# Editing a minibinder against an LpdD-like protein

The target was the LpdD-like chaperone-like domain-containing protein from Eubacteriales.

Target sequence: MKFHRVLLFTTIQMDITPVGDDIHILLTGGDNHRIGCTAFSVPRTADPSEALADSLDEELDQAAVDADSIQCDTTVIKSDDNADASFCAYVAENIARQTGQRTLCTGGVYVDDPDEHQLDKLYENIDEMIQDWANFLTD

Starting binder sequence: NNYTEEEALALLRDLAELYAIEKKKHGGKPKKAVEKVVEKYGDKLKESREVMKDEYGKYTDEELFELLLQQ

Here is the predicted structure of the unmutated complex.
């Protein structure tokens, strides 16, 4: 399932594919469409022993059950010295946290020397594509 | 011109944001701010306005940016 956003300075795309119970995402942007980074985010399964220990403070335990508070272990592999792994890690971690599914994000966003505003717009538009995907699933 | 109306409107809103940033940098002067936006993204502005000309064709660049910032 494919999403894209047109920005003033580039175009970015996300291709989201289920792989059984897991999620694969190809994130690309700019003129260089290649796999420069890989991020794999794995939701942490709550240990029943840890949950029991934390239940002694019931107010803190409430966050551990909320899907939005899911803890994830994210591994990042850079295959290109110039790849910005932050985007792939951001996408993998956010979708794994939101769905509770293992999420692999591969690819790269290649923008030459982006300023702070351009970076803000990139993350904003990535968030919008994630939201578009979430909205599609609930329709 | 390769943009949908939805994409062109999103680009015009992004340009209006940049106009607001530039206007703040230049003492609130709209003409200087428009000049800075055109200097950097004039082609995107022209292309996006062509897609939206039935809706926004009667506005100058300055008027359009001020309109979009009010939304």
């Amino acid at each position: 399932m494919k999403f894209h956003r047109v920005l003033l300075f580039t175009t970015i795309q996300m291709d989201i594919t289920p792989v059984g119970d897991d999620i694969h995402i190809l994130l690309t942007g700019g003129d260089n469409h290649r796999i420069g980074c890989t991020a794999f985010s794995v939701p942490r399964t709550a240990d029943p022993s840890e949950a029991l220990a934390d239940s002694l403070d019931e107010e803190l335990d409430q966050a551990a059950v909320d899907a939005d508070s899911i803890q994830c272990d994210t591994t990042v592999i850079k295959s290109d010295d110039n790849a910005d792994a932050s985007f792939c890690a951001y996408v993998a971690e956010n979708i794994a946290r939101q769905t509770g599914q293992r999420t692999l994000c591969t690819g790269g966003v290649y923008v030459d020397d982006p300023d702070e505003h351009q970076l803000d717009k990139l993350y904003e538009n990535i968030d919008e594509m994630i939201q578009d995907w979430a909205n599609f699933l609930t329709d | 011109n390769n943009y949908t109306e939805e994409e062109a409107l999103a680009l015009l809103r992004d340009l209006a944001e940049l106009y607001a940033i530039e206007k703040k940098k230049h003492g609130g002067k709209p003409k200087k701010a428009v000049e800075k936006v055109v200097e950097k993204y004039g082609d995107k502005l022209k292309e996006s306005r062509e897609v939206m000309k039935d809706e926004y064709g009667k506005y100058t660049d300055e008027e359009l940016f001020e309109l979009l910032l009010q939304q």

The structures and binding effects described here, however plausible, were computed rather than measured.

## L15I and I21R

The first candidate altered two residues in the binder's first helix: L15, which rested against target L8, and I21, which met target H117. Predicted affinity decreased, and the starting design remained the incumbent. Both new side chains kept the same partners, and binder E17 no longer sat near the like charge of target E124, so the contacts did not explain the loss.

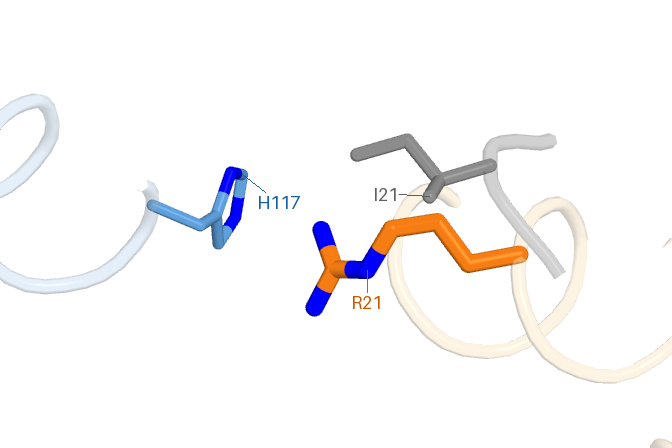
I21R beside target H117, with the old side chain in gray, the new one in orange and target residues in blue. These views use one predicted model apiece and draw its polar contacts as dashes; the discussion ignores those that don't recur across predictions.

## Y3L, D14W and Y41M

The binder's loop residues Y3 and Y41 touched target V6 and L8, respectively, while D14 lay against L8 and formed a salt bridge with target K121. Replacing all three brought a large predicted loss. The candidate could not be placed reliably on the target. Tryptophan cannot supply aspartate's charge, although removing the tyrosine rings may also have mattered.

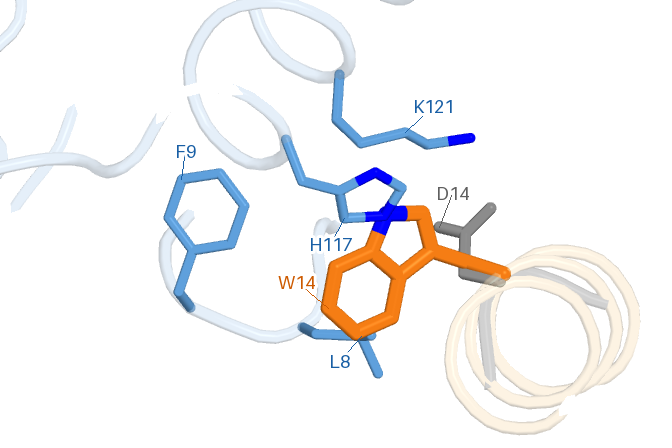
D14W overlaid on the incumbent's pose, with target L8, F9, H117 and K121.

## L11D and D14R

Aspartate replaced binder L11, which covered target V6, L7 and L8, and arginine replaced D14, a partner of target K121. The candidate scored far below the incumbent. No dependable pose emerged, plausibly because one edit put a charge against hydrophobic side chains and the other turned an attraction into a repulsion.

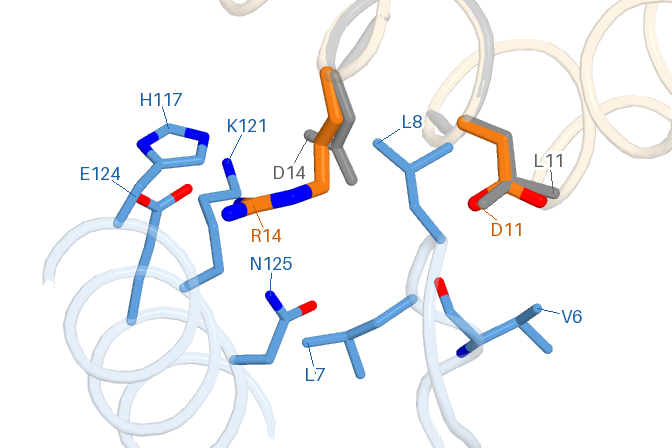
D14R and L11D superimposed on the incumbent's pose, with target V6, L7, L8, H117, K121, E124 and N125.

## L15R and E17A

These edits changed binder L15, in contact with target L8, and E17, which paired with target K121 near the acidic E124. They were predicted to diminish binding sharply. The binder's position became uncertain. Any relief from repulsion was probably outweighed by losing a salt bridge, bringing a long charged side chain toward L8, or both.

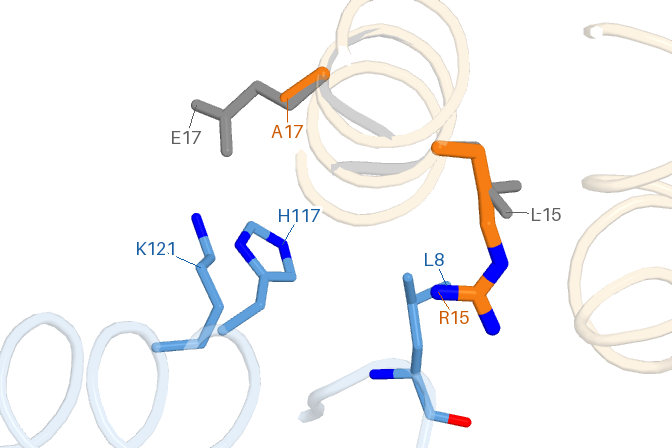
E17A and L15R laid over the incumbent's pose, with target L8, H117 and K121.

## D14W and L15W

Tryptophans replaced binder D14 and L15, which both touched target L8, with D14 also bridging to target K121. The modelled interface deteriorated severely, leaving no trustworthy arrangement. Adjacent indole rings may have crowded L8 while depriving K121 of an acidic partner.

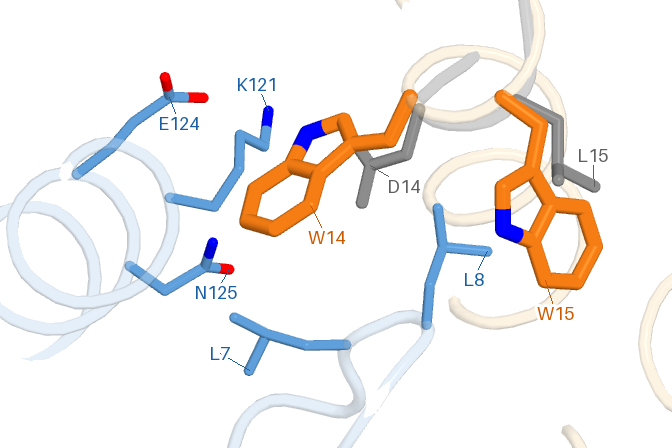
D14W and L15W on the incumbent's pose, with target L7, L8, K121, E124 and N125.

## E17D and I21P

Binder E17, paired with target K121, was shortened to aspartate, and I21, against target H117, became proline. The result was a predicted loss. D17 kept the salt bridge and no longer approached target E124, but P21 made no lasting contact. The missing H117 contact and proline's tendency to disrupt helices were the likelier causes.

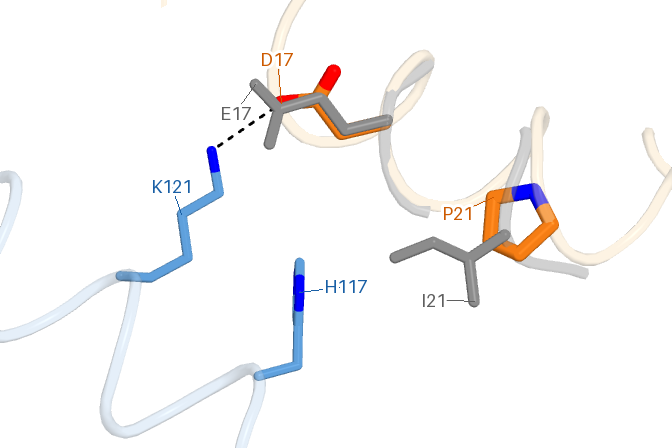
E17D and I21P with target H117 and K121.

## L11M and L15W

Methionine replaced binder L11, which spanned target V6 to L8, and tryptophan replaced L15 beside L8. Predicted affinity decreased greatly, and the complex had no well-defined geometry. Both replacements were hydrophobic, suggesting that this patch was sensitive to side-chain size and shape.

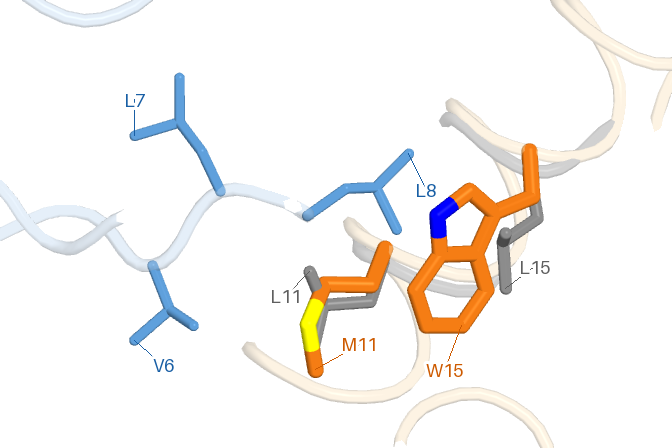
L11M and L15W overlaid on the incumbent's pose, with target V6, L7 and L8.

## L11S, Y41M and K44V

The three edited binder residues faced one stretch of the target: L11 met V6 to L8, Y41 met L8, and K44, in the third helix, grazed L7 and L8. This candidate scored far below the incumbent. Its contacts could not be assigned with confidence, but three smaller side chains probably left the target's leucines poorly covered.

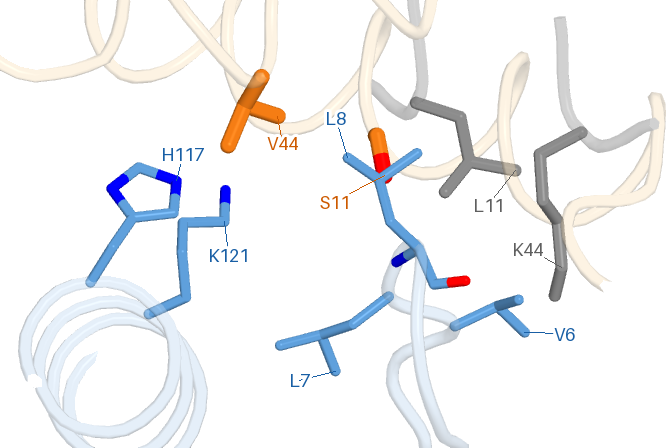
L11S and K44V with target V6, L7, L8, H117 and K121.

## N1S and R49K

Serine replaced N1 at the binder's amino terminus, and lysine replaced R49 in its third helix; neither original residue touched the target consistently. The pair was predicted to boost binding, and the candidate became the incumbent. S1 and K49 also lacked persistent contacts, leaving the gain unexplained.

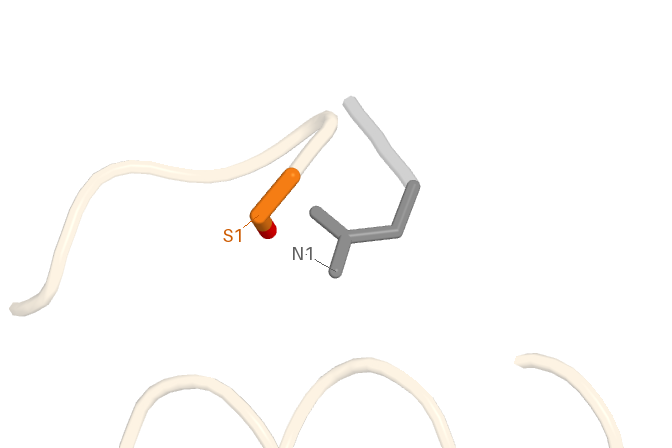
N1S, with no target residue near enough to be drawn.

## I21W and V51I

Binder I21, against target H117, was enlarged to tryptophan, while V51, which had no regular target partner, became isoleucine. The candidate scored below the incumbent and was set aside. W21 still met H117, and binder Y41 gained packing against target F9 and a hydrogen bond to target Q118. These added contacts offered no reason for the decline.

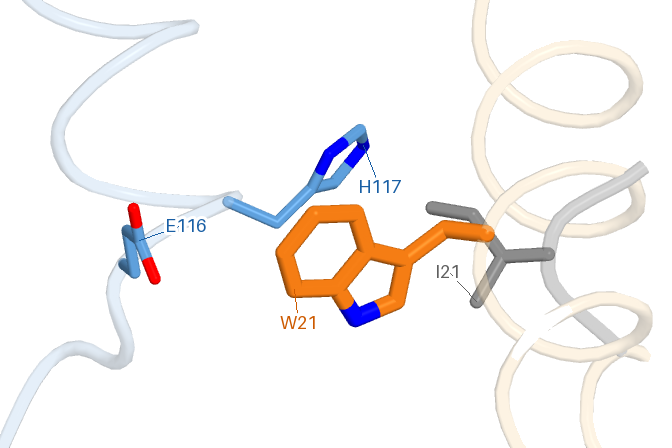
I21W beside target E116 and H117.

## Y3S and E17L

These edits removed the ring of binder Y3, which leaned on target V6, and the carboxylate of E17, which paired with target K121. A large predicted loss followed, with no reliable placement of the binder. As with E17A, losing the salt bridge was a plausible cause, although neither edit was tested alone.

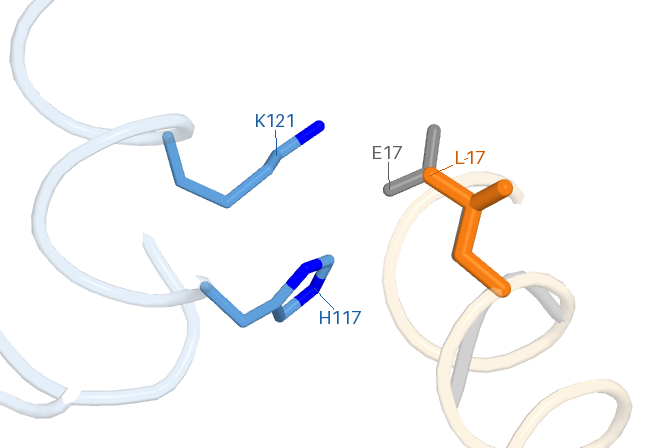
E17L superimposed on the incumbent's pose, with target H117 and K121.

## L15V and Y41W

Binder L15 and Y41 both contacted target L8; the first was made smaller and the second larger. The modelled interface deteriorated markedly, and no convincing pose remained. Valine is less suited to a helix than leucine, and tryptophan may have fitted poorly into the tyrosine's space.

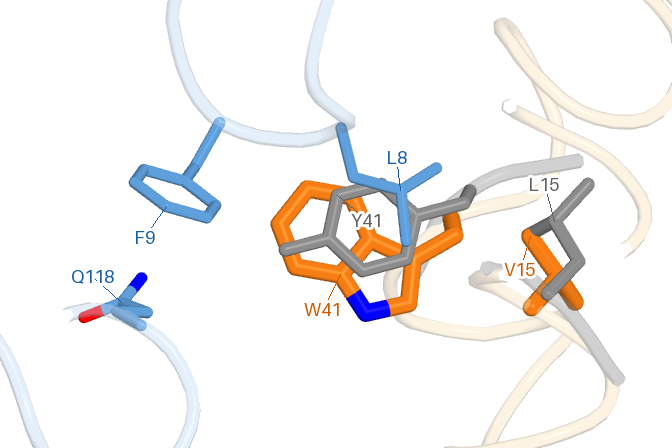
Y41W and L15V with target L8, F9 and Q118.

## L15S, I21W and K24E

This candidate changed three residues along the binder's first helix: L15 against target L8, I21 against target H117, and K24, which had no stable contact. Predicted affinity increased, and all three edits entered the incumbent.

S15 only brushed L8, W21 lay across target D115 and H117, and E24 found no regular partner. Binder Y41 again gained its contacts with target F9 and Q118. Because I21W had earlier accompanied a predicted loss, its value seemed to depend on the other edits. Serine or glutamate may have let the broad ring settle against D115.

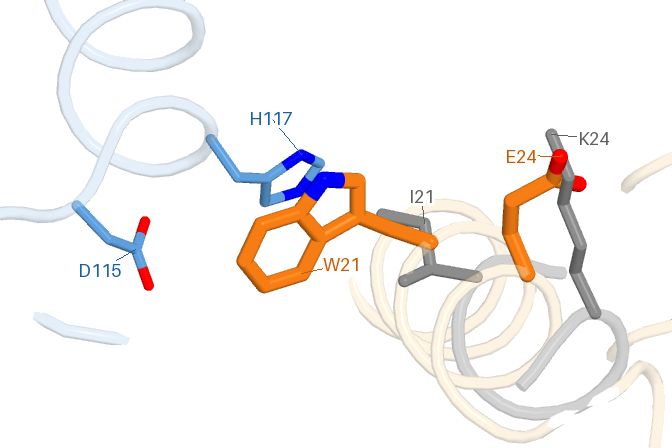
I21W and K24E with target D115 and H117.

## W21I and E55K

Binder W21, covering target D115 and H117, reverted to isoleucine, while E55, without a lasting contact, had its charge reversed. The edits were predicted to diminish binding greatly. The pose became unreliable, perhaps because a binder lacking L15 depended more on the tryptophan, though E55K could have contributed.

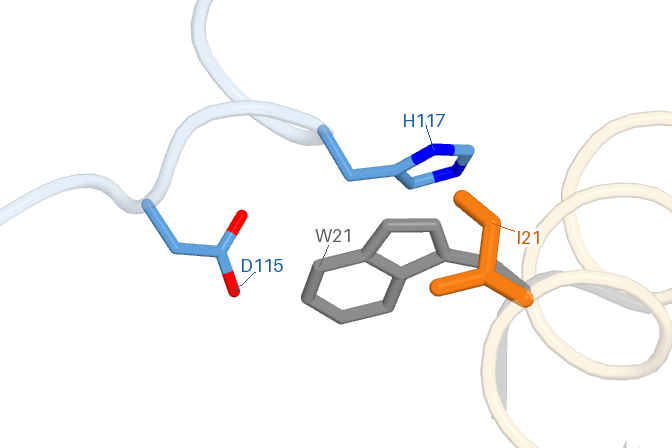
W21I laid over the incumbent's pose, with target D115 and H117.

## S15E, L18V and W21F

Before these edits, binder S15 skimmed target L8, L18 pressed against it, and W21 covered target D115 and H117. The candidate scored far below the incumbent. E15 reached L8, but V18 only grazed L8 and H117, F21 had no persistent contact, and binder Y41 lost target F9. Shrinking positions 18 and 21 probably loosened this side of the interface.

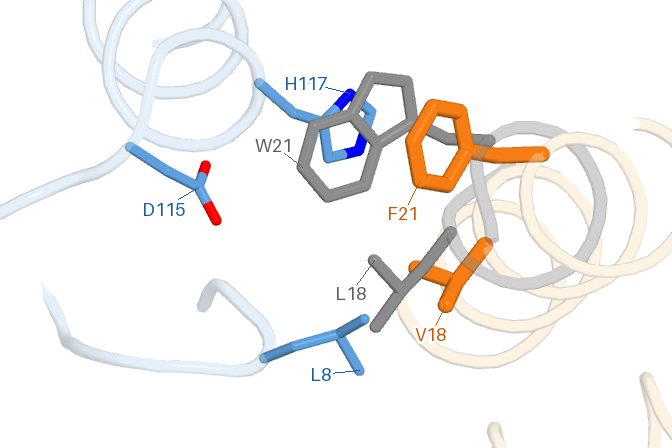
L18V and W21F with target L8, D115 and H117.

## E7S, L11E and D14E

Serine replaced binder E7, which hydrogen-bonded to target H4 and touched V6. Glutamates replaced L11, over target V6 to L8, and D14, which met target L8 and K121. Predicted affinity decreased steeply, and no credible binding mode emerged. Position 14 kept its charge, so suspicion fell on the charge at position 11, although the other edits were not ruled out.

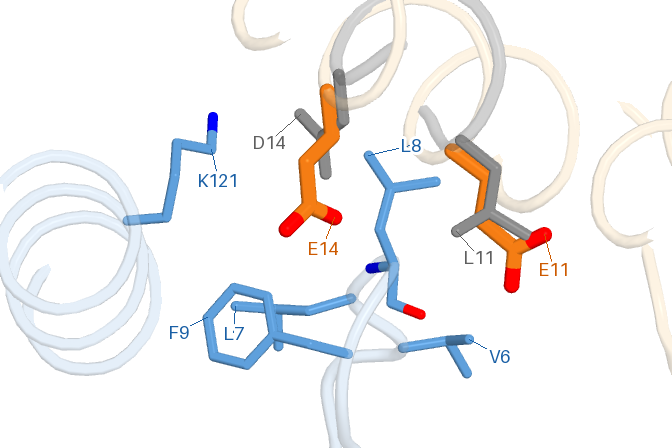
D14E and L11E on the incumbent's pose, with target V6, L7, L8, F9 and K121.

## D14G and E17P

Glycine and proline replaced D14 and E17, the binder's two acidic partners for target K121. The predicted loss was large, and the binder's placement was unresolved. Neither residue can form a salt bridge, and both probably destabilized the helix that carried much of the interface.

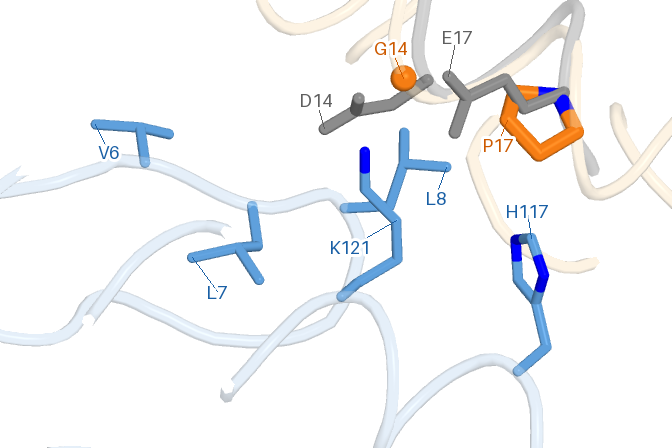
D14G and E17P overlaid on the incumbent's pose, with target V6, L7, L8, H117 and K121.

## K40P and V51I

Proline replaced binder K40, a loop residue whose initial salt bridge to target D115 was absent in the incumbent, and isoleucine replaced V51, which also lacked a regular partner. The pair gave a predicted gain and was retained. Neither new residue engaged the target consistently, so contacts did not explain it. Proline may have stiffened the loop carrying binder Y41, but its effect was not isolated.

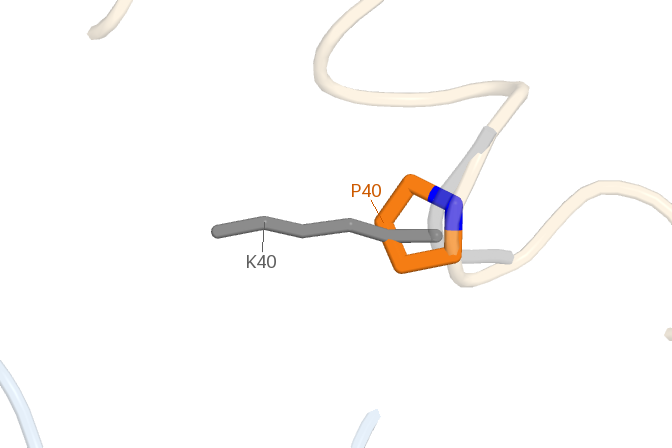
K40P, with no target residue close enough to appear.

## N1S, L15S, I21W, K24E, K40P, R49K and V51I combined

The best design carried these seven edits, scored far above the starting binder and had a confidently predicted interface.

Final binder sequence: SNYTEEEALALLRDSAELYAWEKEKHGGKPKKAVEKVVEPYGDKLKESKEIMKDEYGKYTDEELFELLLQQ

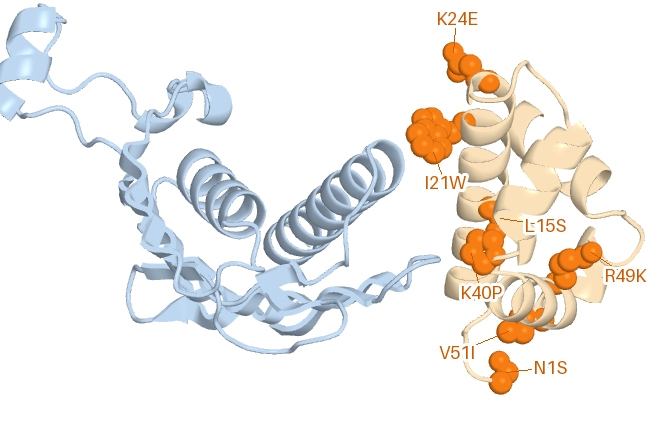
The final complex, with the target in pale blue, the binder in pale orange and side chains differing from the start as orange spheres.

The predictions favored hydrophobic cover for target V6, L7 and L8, supplied by leucines at binder positions 11 and 18 and tyrosines at 3 and 41. They also favored acidic residues at 14 and 17 opposite target K121. Hydrogen bonds bordered this core in the final model, from binder E7 to target H4, from Y41 to target Q118, and from K44 to the backbone of target L7 and L8. Tryptophan at 21, over target D115 and H117, was favored in company with S15 and E24.

The predictions weighed against polar or charged residues at binder position 11, bulky or charged residues at 15, removal of either acid facing K121, replacement of Y41, and proline within the first helix. Since every candidate combined edits, each of these preferences remained an inference about the individual position.